Side-chain swaps in a minibinder against an invasion associated locus B family protein

The starting design is a 70-residue minibinder that sits with its β-strands against those of its target, an invasion associated locus B family protein from Thiomicrospira microaerophila. All structures and binding outcomes here are computed, not measured.

Target: MQQAWLAPQLKKLAAISVISVFSLSSHATAQQPKIEQTHYQDWLLVCAEQQDSKQCQMMQTLSVEQGEQSQRVLQAIVTRNGEQRLLEISVPLGVDLRPGLLIQIDEGEVGSAPYLTCNANGCAAVIALDNKVWRQLRAGQKAKIGIRGLGQPENTLLQLSLKGFTAASNALIQN

Starting design: MRYFVFLFEGDKLLRIDNFDSSSRDREEVAARVRELLRFVDPSLIAYVVSEDGSGPEFYLRRGRLYRLRR

Computed backbone of the complex, before any changes:
Amino acid sequence: MQQAWLAPQLKKLAAISVISVFSLSSHATAQQPKIEQTHYQDWLLVCAEQQDSKQCQMMQTLSVEQGEQSQRVLQAIVTRNGEQRLLEISVPLGVDLRPGLLIQIDEGEVGSAPYLTCNANGCAAVIALDNKVWRQLRAGQKAKIGIRGLGQPENTLLQLSLKGFTAASNALIQN
Amino acid sequence: MRYFVFLFEGDKLLRIDNFDSSSRDREEVAARVRELLRFVDPSLIAYVVSEDGSGPEFYLRRGRLYRLRR
């Protein structure tokens, strides 16, 4: 997620300087990407296309209403880099980080992942989706997400729907 | 309303972030994006668009707001 691509980019930026032709740098105007959104039941595929490059992510968010405002309580983002697939789960600020995030697909084994980073949107745990977990997600109905509020005696359980996961993930793989 | 934030390194899309906001004021939305990107490499370009097209569209470069041109 943010940590994964930020860390490699920062280290590479320290590498080399070449004779610069600053007059040939970026244009005065930035090219606007073409944005595509496709709903697959409970999953949203969002793609950005610029020139001949297209990259996509699939996501689901859960929110609760507080007065006139909606408060996001869970976001799941699935990304792909070649054959590597990642599931990022973001939860609200204020959780106890030490237990990590718990996840159970349907009646399967309960797994856990450490939180990697927090930003204004919340705290994120990233789960590598090996072939076994990938198949479980594509065949599953729901995933239970366990989080622990700071000072809370028990986990809060949130439910991520897997309706449309297969269709969205098929589209994700093709891009 | 959901806003998408597309983070580019040059022409390469690195990630698509998003957040919720009811604001349609460009500077307020930009402030929210700057908060989201506080610890992100400032050399990246962030294109911001609303999910339904009803909000402001712009990009940020090194924290500065630029309007999109067509």
């Amino acid at each position: 997620m943010q940590q994964a691509w930020l860390a490699p980019q920062l280290k590479k930026l320290a590498a080399i300087s070449v004779i610069s032709v600053f007059s040939l740098s970026s244009h005065a105007t930035a090219q606007q990407p073409k944005i595509e959104q496709t709903h697959y039941q409970d999953w949203l595929l969002v793609c950005a296309e610029q020139q001949d490059s297209k990259q996509c992510q699939m996501m689901q968010t859960l929110s609760v209403e507080q007065g006139e405002q909606s408060q996001r309580v869970l976001q799941a983002i699935v990304t792909r880099n070649g054959e590597q697939r990642l599931l990022e789960i973001s939860v609200p600020l204020g959780v106890d980080l030490r237990p990590g995030l718990l996840i159970q697909i349907d009646e399967g084994e309960v797994g856990s992942a450490p939180y990697l980073t927090c930003n204004a949107n919340g705290c994120a745990a990233v789960i590598a989706l090996d072939n076994k977990v990938w198949r479980q997600l594509r065949a599953g109905q729901k995933a239970k997400i366990g989080i622990r509020g700071l000072g809370q005696p028990e986990n809060t359980l949130l439910q991520l729907s897997l309706k449309g996961f297969t269709a969205a993930s098929n589209a994700l793989i093709q891009n | 309303m959901r806003y998408f934030v597309f983070l580019f390194e040059g022409d390469k899309l690195l990630r698509i972030d998003n957040f919720d906001s009811s604001s349609r004021d460009r500077e307020e939305v930009a402030a929210r994006v700057r908060e989201l990107l506080r610890f992100v490499d400032p050399s990246l370009i962030a294109y911001v668009v609303s999910e339904d097209g009803s909000g402001p569209e712009f990009y940020l470069r090194r924290g500065r707001l630029y309007r999109l041109r067509r």

On the binder's first strand, F4, F6 and F8 cover a largely nonpolar patch including target P33, I35, V46, A48 and M59. On its second strand, I16 meets target V46 and Q57, while N18 and D20 make polar contacts around target R72. The binder's first helix touches target A120 and N121.

Design 1 combines L13A and R15D on the second strand, where L13 rests against target Q55 and R15 forms a salt bridge with target E88. The pair is predicted to strengthen binding and becomes the running best. The binder shifts: the backbone hydrogen bond from position 13 moves from target Q55 to S53, D15 bonds to target Q57, and binder D11 and I16 gain contacts. A closer fit along this strand may be responsible, but neither swap can be credited alone.

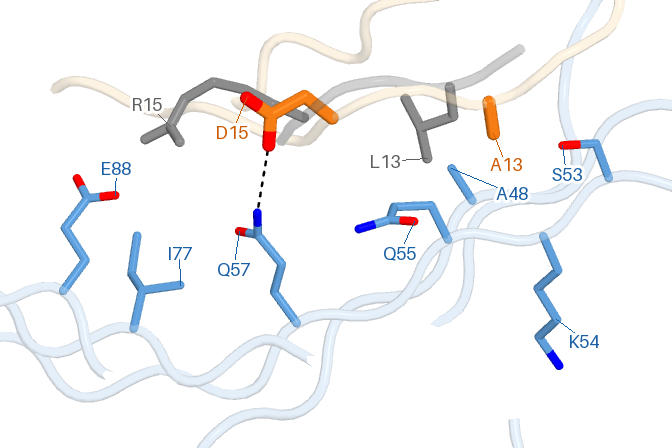
L13A and R15D near target S53, Q55, Q57 and E88, with old side chains gray, new ones orange and target residues blue. In every panel, a dashed line is a polar contact in that particular model; the discussion ignores those that don't recur across predictions.

Design 2 makes E28A at a helix position with no steady target contact. Predicted affinity is about the same, and the running best stands. Alanine does not engage the target either.

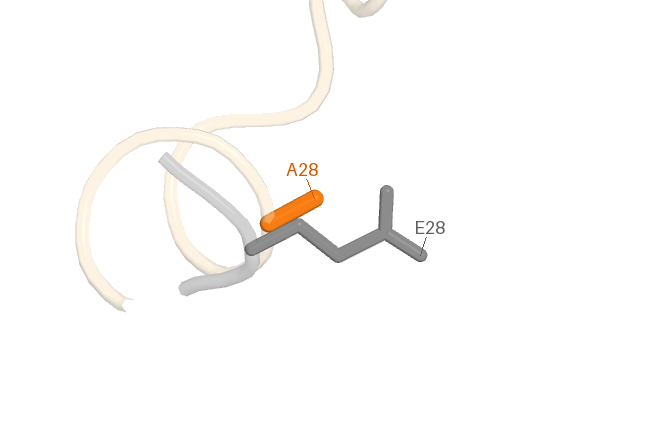
E28A, with no target residue close enough to draw.

Design 3 pairs N18E with L68F. Binder N18 hydrogen-bonds to target R72, Q75 and N121, and loop residue L68 grazes target Q32. The change seems to hurt modelled binding badly and is dropped. E18 keeps those partners, now forming a salt bridge with R72, and F68 lies against Q32, while binder D15 loses its bond to target Q57. These contacts do not explain so large a loss.

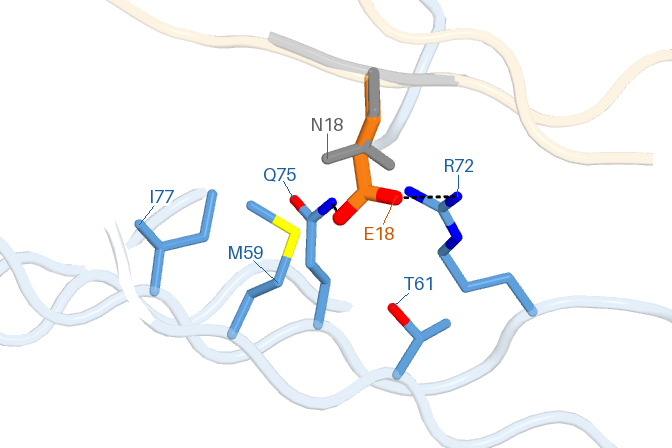
N18E near target R72 and Q75.

Design 4 carries I16Q and Y47L. Binder I16 nestles among target V46, Q55, C56 and Q57, and Y47, on the third strand, touches target Q32, P33 and I35. Relative to the running best, the pair greatly weakens the predicted association and is not kept. The binder can no longer be placed reliably. Lost nonpolar packing at either position is a plausible cause.

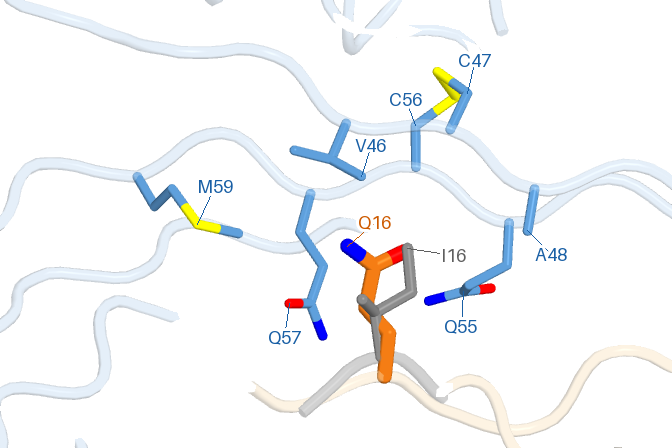
I16Q laid onto the earlier design's pose, near target V46, Q55 and Q57.

Design 5 introduces F8P and L68I. Binder F8 lies against target P33 and Q50, while L68 brushes target Q32. In short, the prediction is far worse, and both swaps are discarded. No dependable pose emerges. Proline removes the ring and a backbone hydrogen-bond donor, which could disrupt the first strand, although its effect is not isolated.

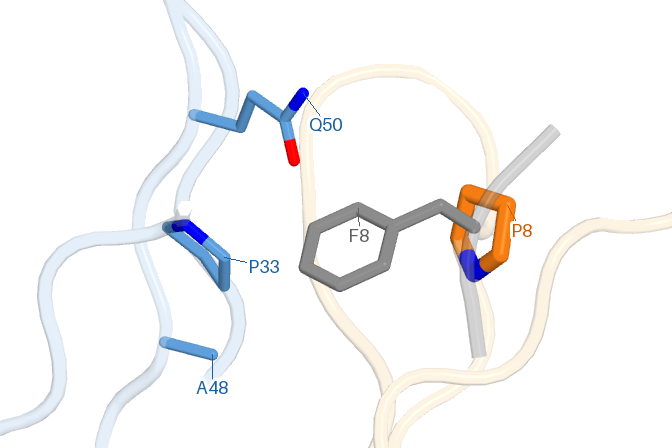
F8P laid onto the earlier design's pose, near target P33, A48 and Q50.

Design 6 makes A13Y, replacing an alanine that fits against target S53 and Q55. The variant has sharply reduced computed affinity and is set aside. Tyrosine keeps the backbone bond to S53 and reaches target A48, but binder I16 loses target C56. The large ring may crowd a closely fitted strand.

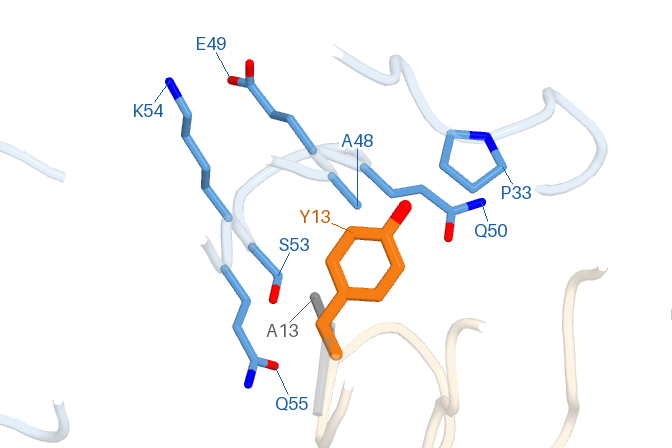
A13Y near target A48, S53 and Q55.

Design 7 combines F4M and R67Y. Binder F4 spans target Q37, V46 and M59, whereas loop residue R67 has no lasting contact. The pair is expected to weaken binding greatly and is dropped. M4 retains only V46, and Y67 finds no partner. Losing the broad aromatic face is the likelier cause, though the swaps are not separated.

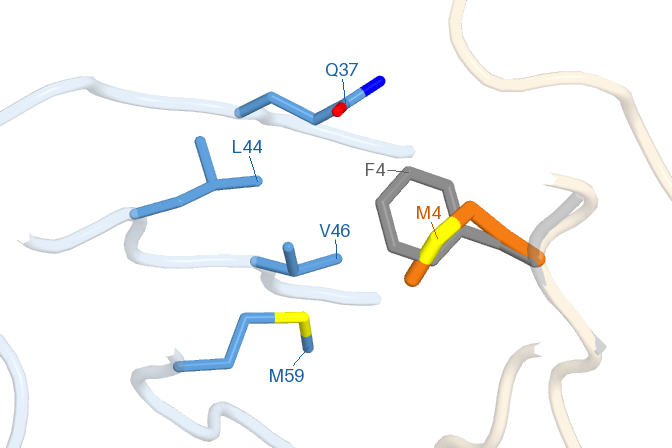
F4M near target Q37, V46 and M59.

Design 8 makes I16S, removing the branched side chain that touches target V46, Q55, C56 and Q57. Predicted affinity is lowered, so isoleucine stays. Serine hydrogen-bonds to Q57 but loses the packing, and binder Y47 releases target Q32 and I35. New polar bonds, including one from binder D17 to target N121, apparently cannot replace the buried nonpolar surface.

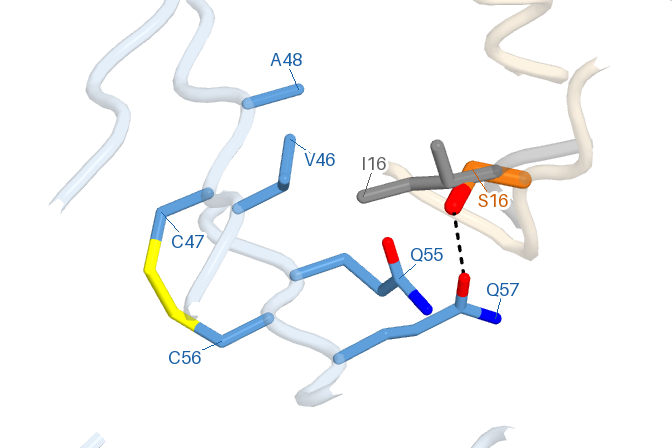
I16S near target V46, Q55, C56 and Q57.

Design 9 makes L68F alone, where leucine skims target Q32. The swap seems to do little for modelled binding and is not kept. F68 contacts target A30 and Q32, and binder R32 gains a hydrogen bond as Y47 loses one. This points to N18E as the likely source of the loss in design 3, perhaps because a longer, charged side chain suits that site poorly.

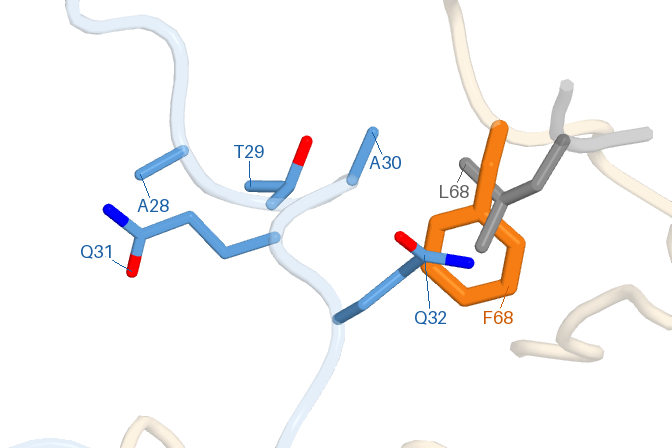
L68F near target A30, Q31 and Q32.

Design 10 introduces A13D, at the alanine beside target S53 and Q55. It greatly weakens the predicted association relative to the running best, which is retained. Aspartate hardly reaches S53, and binder D11, D15 and I16 all lose contacts. A charge is probably costly to bury here, loosening the neighboring stretch.

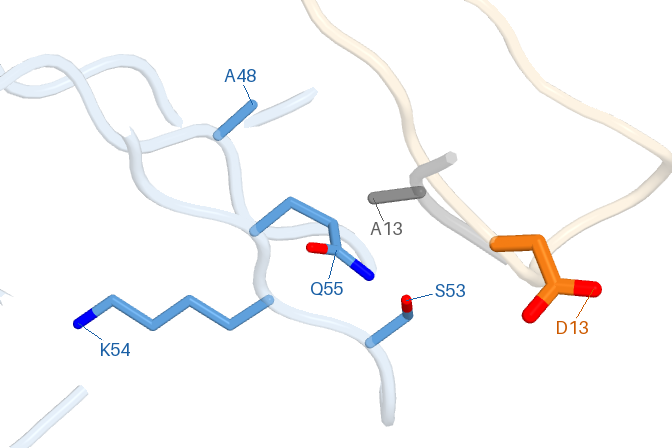
A13D near target S53, K54 and Q55.

Design 11 pairs F6I with R61H. Binder F6 covers target I35, V46 and A48, while R61, on the fourth strand, has no stable partner. In a word, the prediction is neutral, and neither swap is carried forward. I6 keeps I35 and A48, and H61 stays unengaged. Binder I16 gains target C47 and A48, but losses elsewhere, including binder F4's contact with target M59, may offset this.

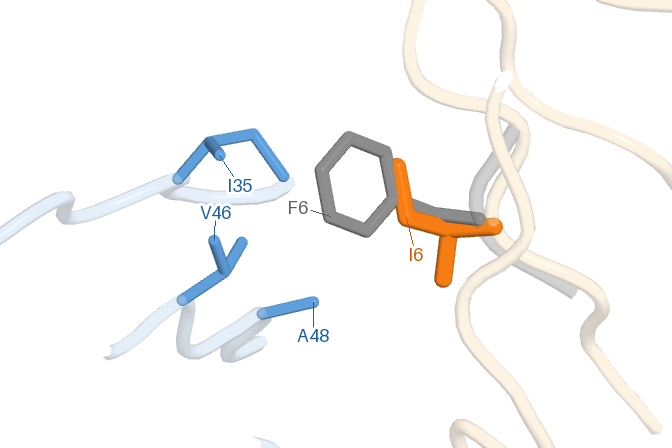
F6I near target I35, V46 and A48.

Design 12 makes E57D, shortening a binder loop residue that hydrogen-bonds to target Q32. The variant is roughly neutral in computed affinity and is not adopted. D57 only grazes Q32, and binder Y47 also loses its bond there, suggesting that hydrogen bonds to this target loop contribute little.

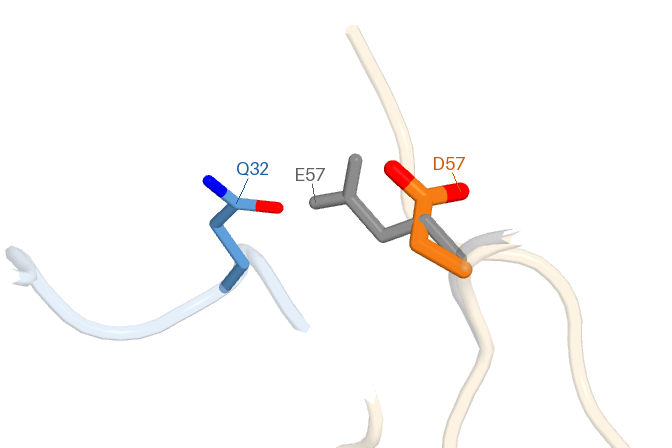
E57D near target Q32.

Design 13 makes F6L, replacing the ring over target I35, V46 and A48. The swap is predicted to strengthen binding and joins the running best. L6 holds I35 and A48, binder F4 adds target I35 while keeping M59, and binder I16 trades target Q55 and C56 for C47 and A48. Leucine may let its neighbors settle more closely. Isoleucine makes similar contacts in design 11 without a gain, so shape may matter as well as size.

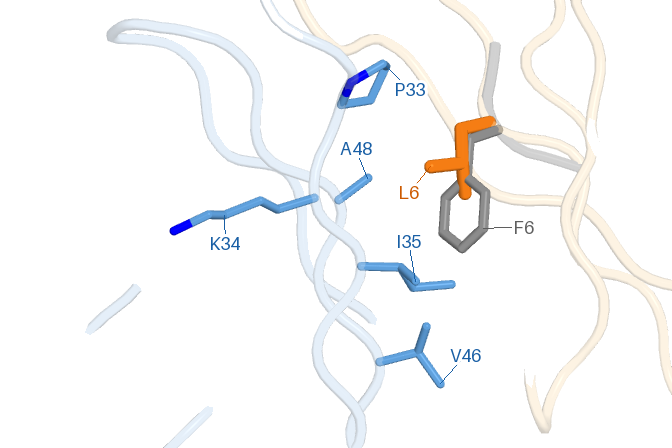
F6L near target I35, V46 and A48.

Design 14 introduces D20E at the binder's salt bridge with target R72. It leaves the predicted association essentially unaltered, and the running best keeps aspartate. Glutamate preserves the bridge, probably because the flexible arginine accommodates either length, although binder F4 loses target M59.

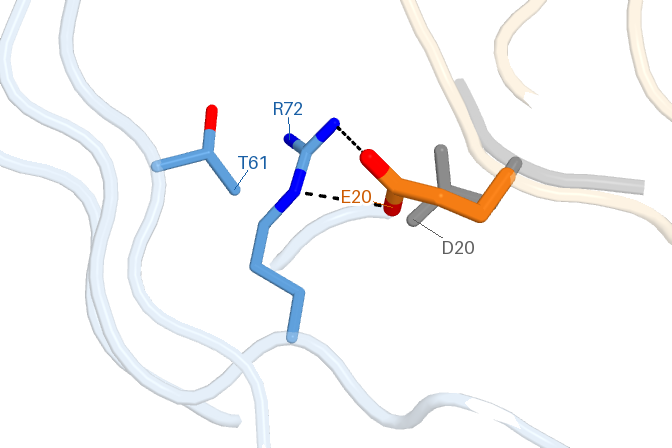
D20E near target T61 and R72.

Design 15 combines D20E with F39G. Binder D20 pairs with target R72, and loop residue F39 makes no consistent target contact. In sum, predicted binding is worse, and the pair is dropped. The salt bridge survives, but the binder shifts and its R32 loses a hydrogen bond to target N121. Since D20E alone is neutral, F39G is implicated, perhaps because glycine loosens the binder's own fold.

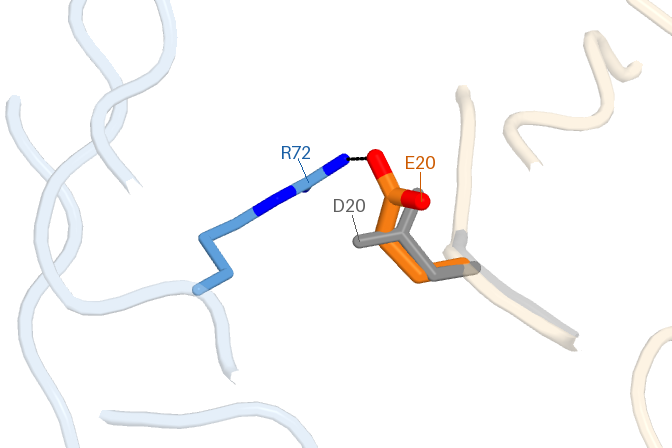
D20E near target R72.

Design 16 makes E28A in the current running best, where this helix residue still lacks a steady target partner. The variant is about neutral in predicted affinity and is not kept. Alanine gains no contact, consistent with a position outside the interface.

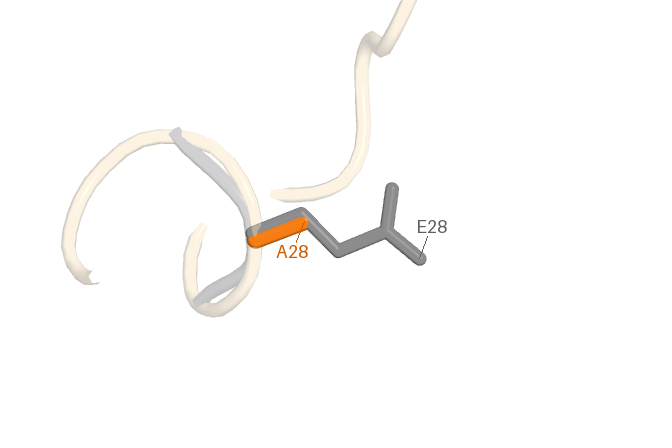
E28A, with no target residue within drawing distance.

The overall best is design 13, which carries L13A, R15D and F6L. It is predicted to bind far better than the starting design, with a confidently modelled interface.

Final design: MRYFVLLFEGDKALDIDNFDSSSRDREEVAARVRELLRFVDPSLIAYVVSEDGSGPEFYLRRGRLYRLRR

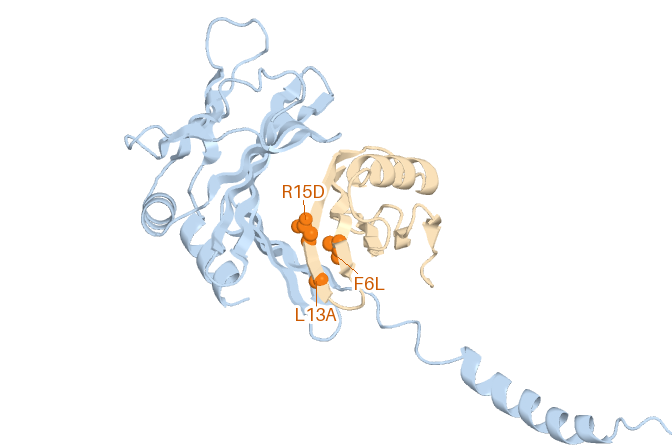
The whole final complex, with the target pale blue, the binder pale orange and the side chains changed by F6L, L13A and R15D as orange spheres.

The predictions favor nonpolar coverage of target P33, I35, V46, A48 and M59, supplied by aromatic rings at binder positions 4 and 8, leucine at 6 and isoleucine at 16. The evidence for the rings comes only from paired swaps. Along the binder's second strand, they favor a small, uncharged residue at 13 beside target S53, accompanied by D15, then asparagine at 18 and an acid of either length at 20 facing target R72. Binder positions 28, 57 and 68 tolerate the single swaps tried. The predictions argue against bulk or negative charge at 13 and a polar residue at 16, and less directly against glutamate at 18, proline at 8 and glycine at 39.